# A nanobody against a Bosea cupin, swap by swap

The target was a cupin type-2 domain-containing protein from an unclassified Bosea.

Target sequence: MRVIQPNSELEKWREGVLTSMRISAVVGSHQLCIFEQLCQPGLGAPMHAHTVEEILEVVEGQAEIRIEDEVMSVLPNQSVIVPAGSRHGFTNSGAGTLKVRATLASPVFEASYDDSEEVKRRYSPDAPP

Starting nanobody, numbered sequentially along the chain: QVQLQESGGGLVQAGGSLRLSCAASEHVPIFQPMGWFRQAPGKEREFVAAIIGPDNSTYYADSVKGRFTISRDNAKRTQYLQMSSLKPEDTAVYYCAAIVYLNTKTGEVKDAYWGQGTQVTVSS

In silico complex, binder last:
Amino acid sequence: MRVIQPNSELEKWREGVLTSMRISAVVGSHQLCIFEQLCQPGLGAPMHAHTVEEILEVVEGQAEIRIEDEVMSVLPNQSVIVPAGSRHGFTNSGAGTLKVRATLASPVFEASYDDSEEVKRRYSPDAPP
Amino acid sequence: QVQLQESGGGLVQAGGSLRLSCAASEHVPIFQPMGWFRQAPGKEREFVAAIIGPDNSTYYADSVKGRFTISRDNAKRTQYLQMSSLKPEDTAVYYCAAIVYLNTKTGEVKDAYWGQGTQVTVSS
Repeated sequence: MRVIQPNSELEKWREGVLTSMRISAVVGSHQLCIFEQLCQPGLGAPMHAHTVEEILEVVEGQAEIRIEDEVMSVLPNQSVIVPAGSRHGFTNSGAGTLKVRATLASPVFEASYDDSEEVKRRYSPDAPP
Repeated sequence: QVQLQESGGGLVQAGGSLRLSCAASEHVPIFQPMGWFRQAPGKEREFVAAIIGPDNSTYYADSVKGRFTISRDNAKRTQYLQMSSLKPEDTAVYYCAAIVYLNTKTGEVKDAYWGQGTQVTVSS
């Protein structure tokens, strides 16, 4: 049994959004990844989709989450299930920092963004030192 | 505590205009989805307009599109409904809402915080 100690280093995902990849194929996961994001007010994730199911949890702050034509206010200790293939996004609806935790049914991160030339991002376990 | 206070209702002649205001308490998040709904006597409450997100995306019921404009001032925590070209069928109690769930295509609301309502009466 191996205890995973997540890297405390934050990656700038986009302006005002910092990401910590906590569990992925890089640390030996075969089916899931888990990451957290810190989002400044009014910022978050633009509309995008994954080929797999996602669970979005609000850990701190307040979020407006969009799934297709549905808009929901989500508070700490609440989660939403984003079906595989569904267009979704979220924004920090509050005045402080939003912290979300995302779980994908994939050991790597992949995303297709709306209205953007943004490159899909992935985690690879086979990158040698 | 979430509190919403509407103002600006009244009596107006057909073809006239009114501006409704809704002040939200500090417990309402700055970018909370906000909206207006209305209820005429003997009818169910219906969606009128919503303003969503930091980009102030707006959505309107077909019956008011082109005649009503929703806007907001985030610094004042106040939203507005500018109503123009008013018709007798616009007569209703208008409710401000801090929306928890909205379907933007259908106008369905499953959960919200509501104001007390303000009467709008359009005479023919």

All structures and binding effects here were predicted by evaluating modelled complexes, and none was measured.

## Trial 1: D to Y at position 55, L to N at 102, T to S at 104

In the binder's CDR3, L102 made a backbone hydrogen bond with target V71, and T104 bonded to the backbone of target D69. D55 in CDR2 had no steady contact. The swaps were predicted to weaken binding greatly, and no reliable pose emerged. Backbone bonds may depend on the side chains that shape a loop, though no single swap could be blamed.

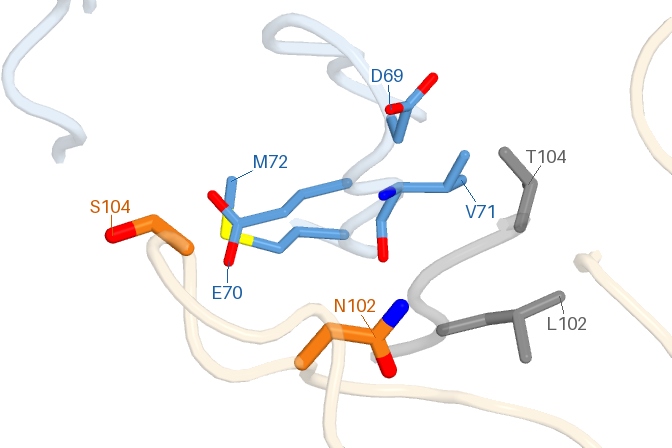
T to S at 104 and L to N at 102, overlaid on the earlier pose near target D69 to M72, with old side chains gray, new ones orange and target residues blue. In every panel, a dashed line is a polar contact in that particular model; the text goes by what most predictions agree on, which may be fewer bonds.

## Trial 2: P to R at position 29, Y to P at 59

P29 in CDR1 rested against target Q62, while Y59 in CDR2 grazed target R66. Computed binding went down steeply, leaving the binder's placement uncertain. Removing one proline and adding another may have disturbed both loops, since proline restricts the backbone.

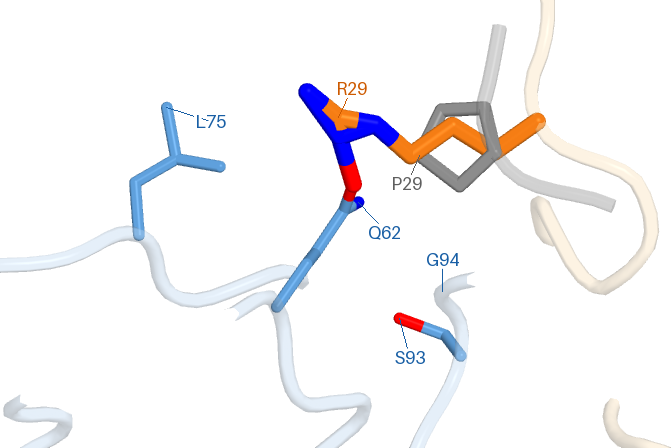
P to R at 29, with target Q62, L75, S93 and G94.

## Trial 3: G to Y at position 53, K to R at 110

The backbone of G53 in CDR2 hydrogen-bonded to target E64, and K110 in CDR3 had no lasting partner. The modelled interface improved, and this variant became the current lead. Y53 brushed target T91 and R110 brushed target E70, while binder P29 left target Q62. Such faint contacts did not explain the gain.

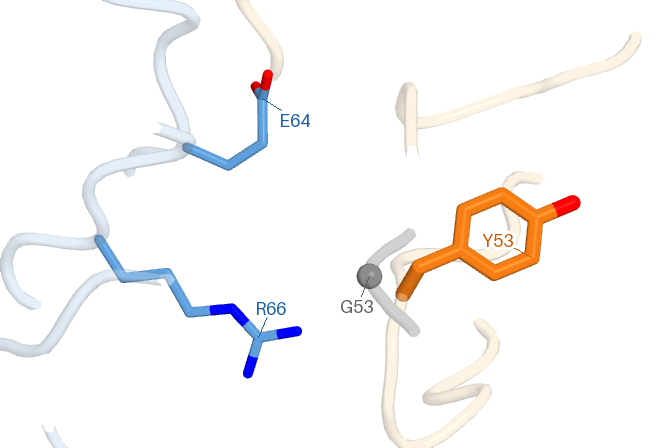
G to Y at 53, with target E64 and R66.

## Trial 4: P to Y at position 33, I to Q at 52, Y to V at 101

Binder P33 lay against target E64, and I52 against target V71. Binder Y101 hydrogen-bonded to target E70 and packed against it and M72. Predicted affinity decreased sharply, with no dependable pose. Packing in all three CDRs had changed together, perhaps removing too much support.

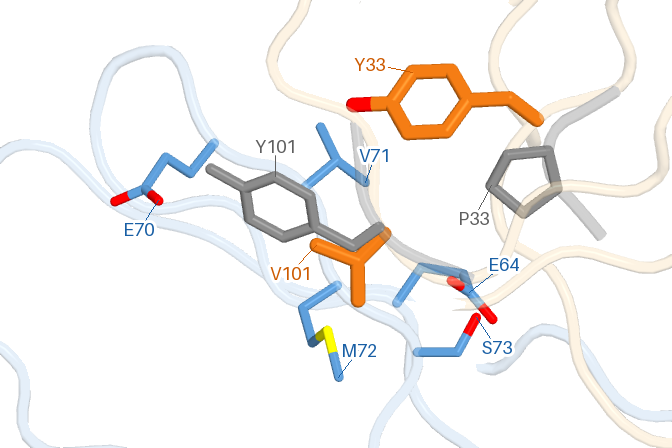
Y to V at 101 and P to Y at 33, overlaid on the earlier pose near target E64 and E70 to S73.

## Trial 5: Y to G at position 53, S to R at 57, R to K at 110

Binder Y53 and R110 lightly touched target T91 and E70, respectively, and S57 in CDR2 had no steady partner. The modelled interface deteriorated. R57 formed a salt bridge with target E64 but sat near the positive target R66, so repulsion may have offset attraction. The other swaps undid trial 3, which could itself account for the loss.

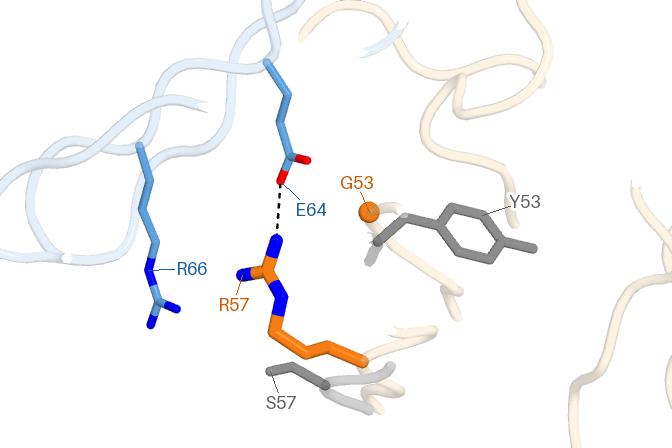
S to R at 57 and Y to G at 53, with target E64 and R66.

## Trial 6: Y to W at position 53, V to L at 100, L to N at 102

Binder Y53 skimmed target T91. In CDR3, V100 and L102 paired backbones with target S73 and V71, and V100 also touched target M72. The combination was predicted to be highly damaging, and the model found no convincing pose. As in trial 1, polar asparagine at 102 may have suited this stretch poorly, but it was never tested alone.

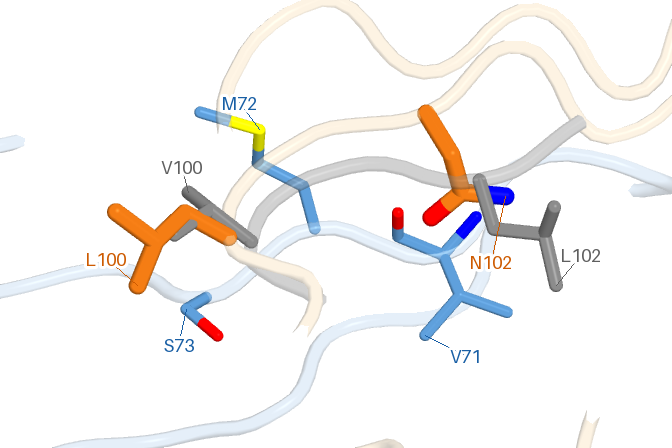
L to N at 102 and V to L at 100, overlaid on the earlier pose near target V71, M72 and S73.

## Trial 7: F to D at position 31, P to I at 33, Y to F at 101

F31 in CDR1 packed against target P41, G42 and S93 and bonded to the S93 backbone. Binder P33 met target E64, and Y101 met target E70 and M72. Computed binding went down, and the binder adopted a different pose. D31 formed a salt bridge with target K12, I33 lay against target L10 and L18, and F101 against target E9 and E11. Replacing an aromatic ring with a charge may have helped dislodge CDR1.

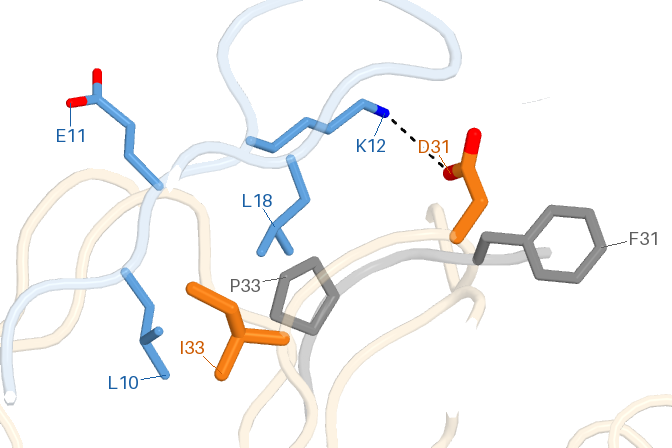
F to D at 31 and P to I at 33, with the old binder overlaid on the new pose near target L10, E11, K12 and L18.

## Trial 8: N to D at position 56, Y to Q at 101, L to I at 102

N56 in CDR2 had no steady contact. Binder Y101 engaged target E70 and M72, and L102 paired with the backbone of target V71. Predicted affinity increased, making this the current lead. Q101 still touched target M72, I102 kept the backbone bond, and D56 remained free. Binder N103 now packed against and hydrogen-bonded to target E70, while T104 bonded to target R66. Slimmer glutamine and strand-favoring isoleucine may have let CDR3 settle better, though their contributions were not separated.

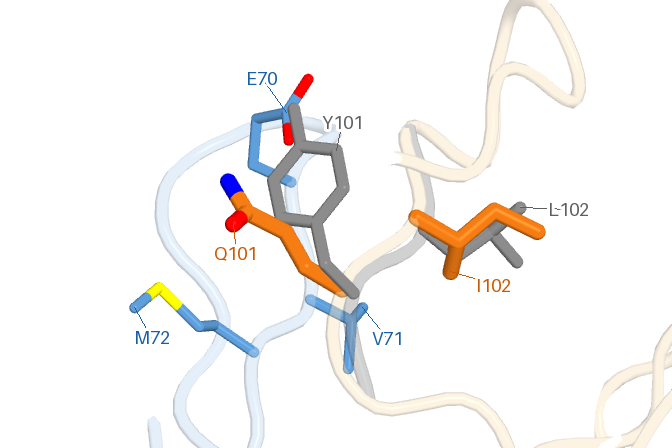
Y to Q at 101 and L to I at 102, with target E70, V71 and M72.

## Trial 9: I to V at position 52

I52 in CDR2 packed against target V71. Shortening it was predicted to weaken binding severely, and no trustworthy pose remained. Isoleucine's extra carbon may have been needed to reach the target or brace the binder's loops.

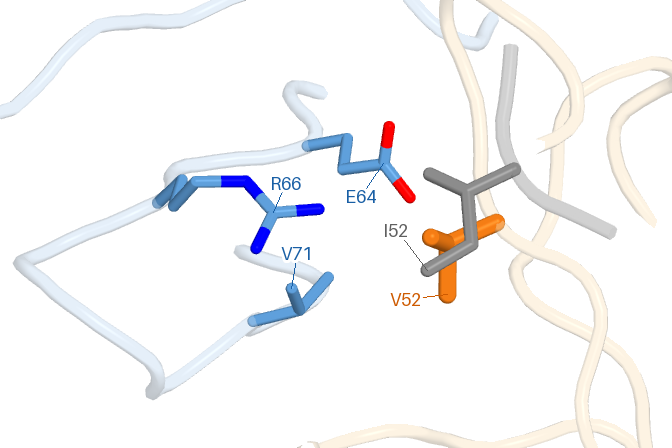
I to V at 52, with target E64, R66 and V71.

## Trial 10: Y to G at position 53, Q to Y at 101

In the current lead, Y53 rested on target G42 and Q101 on target M72. Restoring the original residues lowered predicted affinity. G53 only grazed target E64, and Y101 regained its bond to target E70, while binder N103 lost its hold there. Positions 101 and 103 may have competed for that glutamate, although the missing ring at 53 could also have mattered.

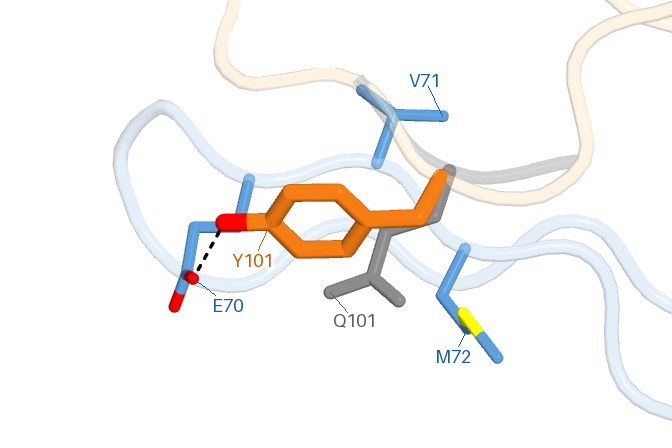
Q to Y at 101, with target E70, V71 and M72.

## Trial 11: Y to F at position 53, I to V at 102

Binder Y53 lay against target G42, and I102 shared a backbone bond with target V71. The modelled interface deteriorated markedly. Yet F53 packed against target G42, T91 and S93, V102 kept the backbone bond, and binder R110 gained a salt bridge with target E70. The contacts left this loss unexplained.

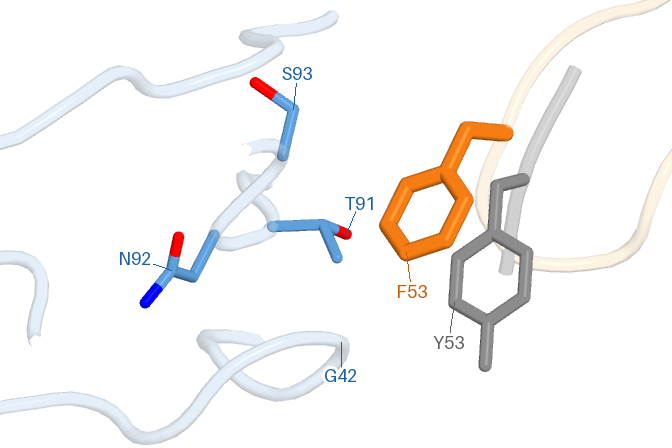
Y to F at 53, with target G42, T91, N92 and S93.

## Trial 12: F to Y at position 31, Y to Q at 59, R to N at 110

Binder F31 sat against target P41, G42 and S93, Y59 hydrogen-bonded to target R66, and R110 brushed target E70. Computed binding fell a long way, and the pose became uncertain. An added hydroxyl may have fitted poorly at 31, or glutamine may have lacked tyrosine's reach at 59.

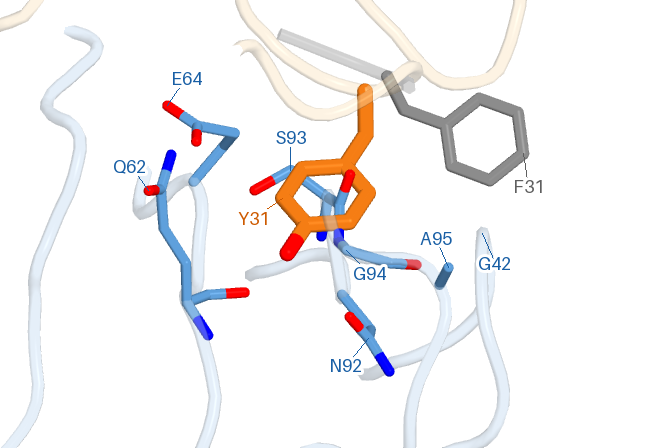
F to Y at 31, overlaid on the earlier pose near target G42, Q62, E64 and N92 to A95.

## Trial 13: F to G at position 31

Binder F31 covered target P41, G42 and S93 and bonded to the S93 backbone. Removing its side chain was predicted to be very damaging. G31 merely skimmed target Q62 and S93. Binder P29 and I30 lost their contacts with target S93, and Q32 its bond to target Q62, despite new contacts in CDR3. The ring therefore seemed to anchor much of CDR1.

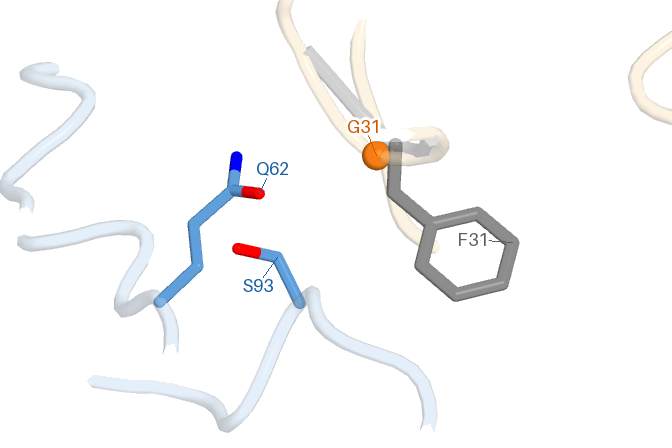
F to G at 31, with the old binder overlaid on the new pose near target Q62 and S93.

## Trial 14: F to R at position 31, I to F at 102

Binder F31 occupied the patch at target P41, G42 and S93, and I102 paired with target V71. Predicted affinity dropped substantially. F102 kept its backbone bond, but R31 scarcely reached target S93, and binder P29, I30 and P33 lost contacts. The resemblance to trial 13 suggested that flexible, charged arginine could not replace the ring.

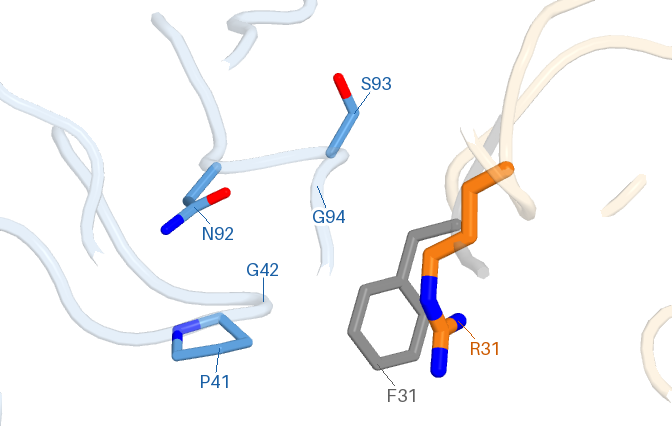
F to R at 31, with target P41, G42, N92, S93 and G94.

## Trial 15: Q to K at position 32, Y to Q at 59

Q32 in CDR1 hydrogen-bonded to target Q62 and S73, and binder Y59 to target R66. The pair was predicted to weaken binding greatly, with no settled pose. Glutamine both donates and accepts hydrogen bonds whereas lysine only donates, which may have mattered at 32, but the swap at 59 was equally suspect.

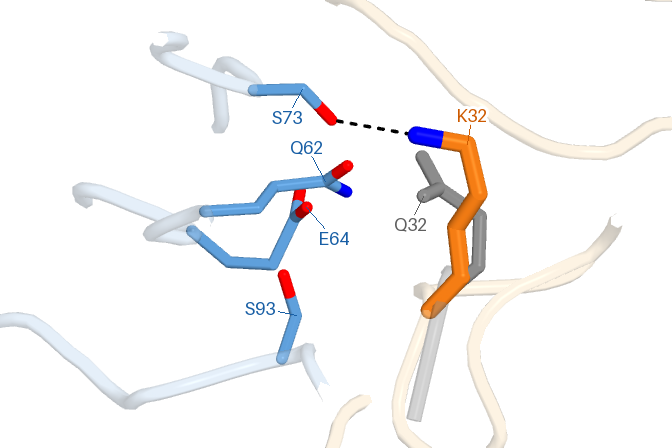
Q to K at 32, with target Q62, E64, S73 and S93.

## Trial 16: I to V at position 30

I30 in CDR1 made a backbone bond with target S93. The swap was predicted to be tolerated, with essentially no change, and the current lead stayed. V30 kept the bond, which apparently did not require the longer side chain.

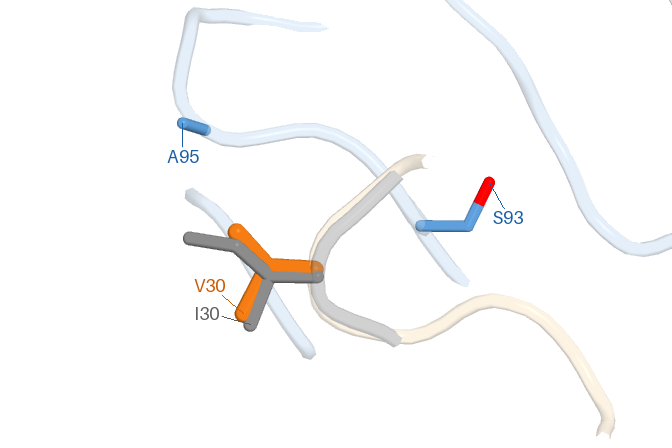
I to V at 30, with target S93 and A95.

## Trial 17: V to A at position 100

V100 in CDR3 paired its backbone with target S73. Computed binding went down drastically, and no credible pose was found. Alanine has the same backbone groups, so valine's branched shape probably helped hold the segment extended for pairing.

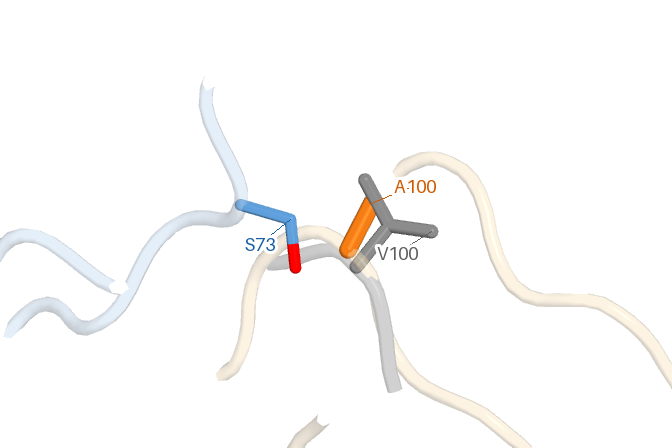
V to A at 100, overlaid on the earlier pose near target S73.

## Trial 18: T to L at position 104

T104 in CDR3 hydrogen-bonded to target R66 and, through both backbone and side chain, to the backbone of target D69. The swap was predicted to be advantageous and gave a new lead. L104 gave up the side-chain bonds, kept the backbone pairing and packed against target V71. Covering that nonpolar side chain probably outweighed polar bonds that water could also supply.

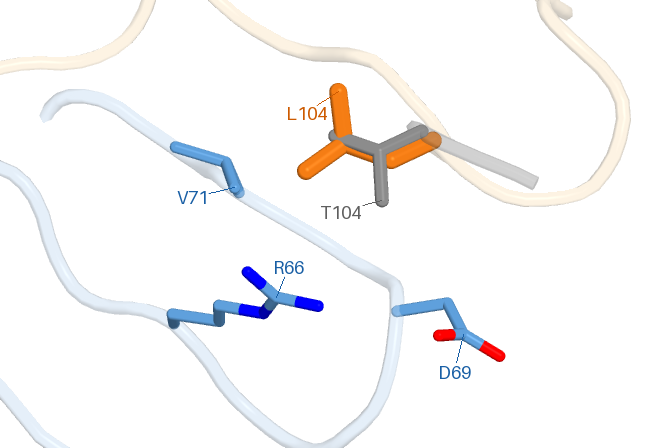
T to L at 104, with target R66, D69 and V71.

## The resulting design

The best design overall came from trial 18 and also carried the swaps of trials 3 and 8, giving Y53, D56, Q101, I102, L104 and R110. Its predicted binding was far better than that of the starting nanobody, and its interface was modelled with confidence.

Final sequence: QVQLQESGGGLVQAGGSLRLSCAASEHVPIFQPMGWFRQAPGKEREFVAAIIYPDDSTYYADSVKGRFTISRDNAKRTQYLQMSSLKPEDTAVYYCAAIVQINLKTGEVRDAYWGQGTQVTVSS

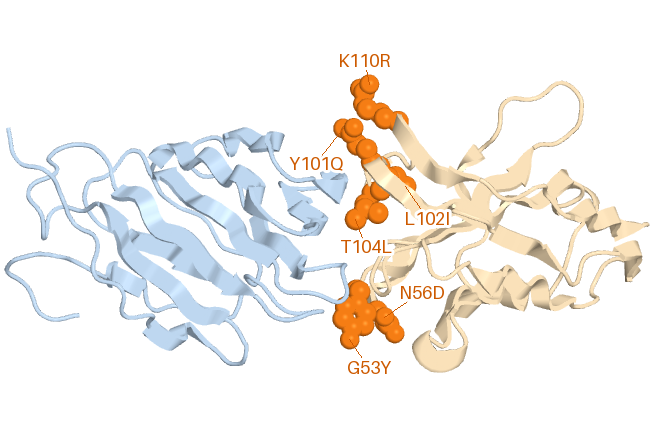
The final complex, with the target pale blue, the binder pale orange and the side chains that differ from the start as orange spheres.

## What this target wants from a binder

The predictions favored an extended CDR3 whose backbone at 100, 102 and 104 paired with target S73, V71 and D69. Branched nonpolar side chains suited these positions: valine at 100, isoleucine or leucine at 102, and leucine at 104 to cover target V71. Between them, the binder's polar Q101 and N103 ended up hydrogen-bonded to target E70.

In CDR1, the models favored phenylalanine at 31 against target P41, G42 and S93, while position 30 accepted isoleucine or valine. In CDR2, they favored isoleucine at 52. Binder Q32, P33, Y53 and Y59, facing target Q62 and S73, E64, G42 and R66 respectively, also seemed worth keeping, though none was changed alone.

The clearest things to avoid were smaller side chains at binder positions 31, 52 and 100, each predicted to be very damaging by itself. New salt bridges were a poor guide, since those at binder positions 31, 57 and 110 all arose in variants with weaker predicted binding.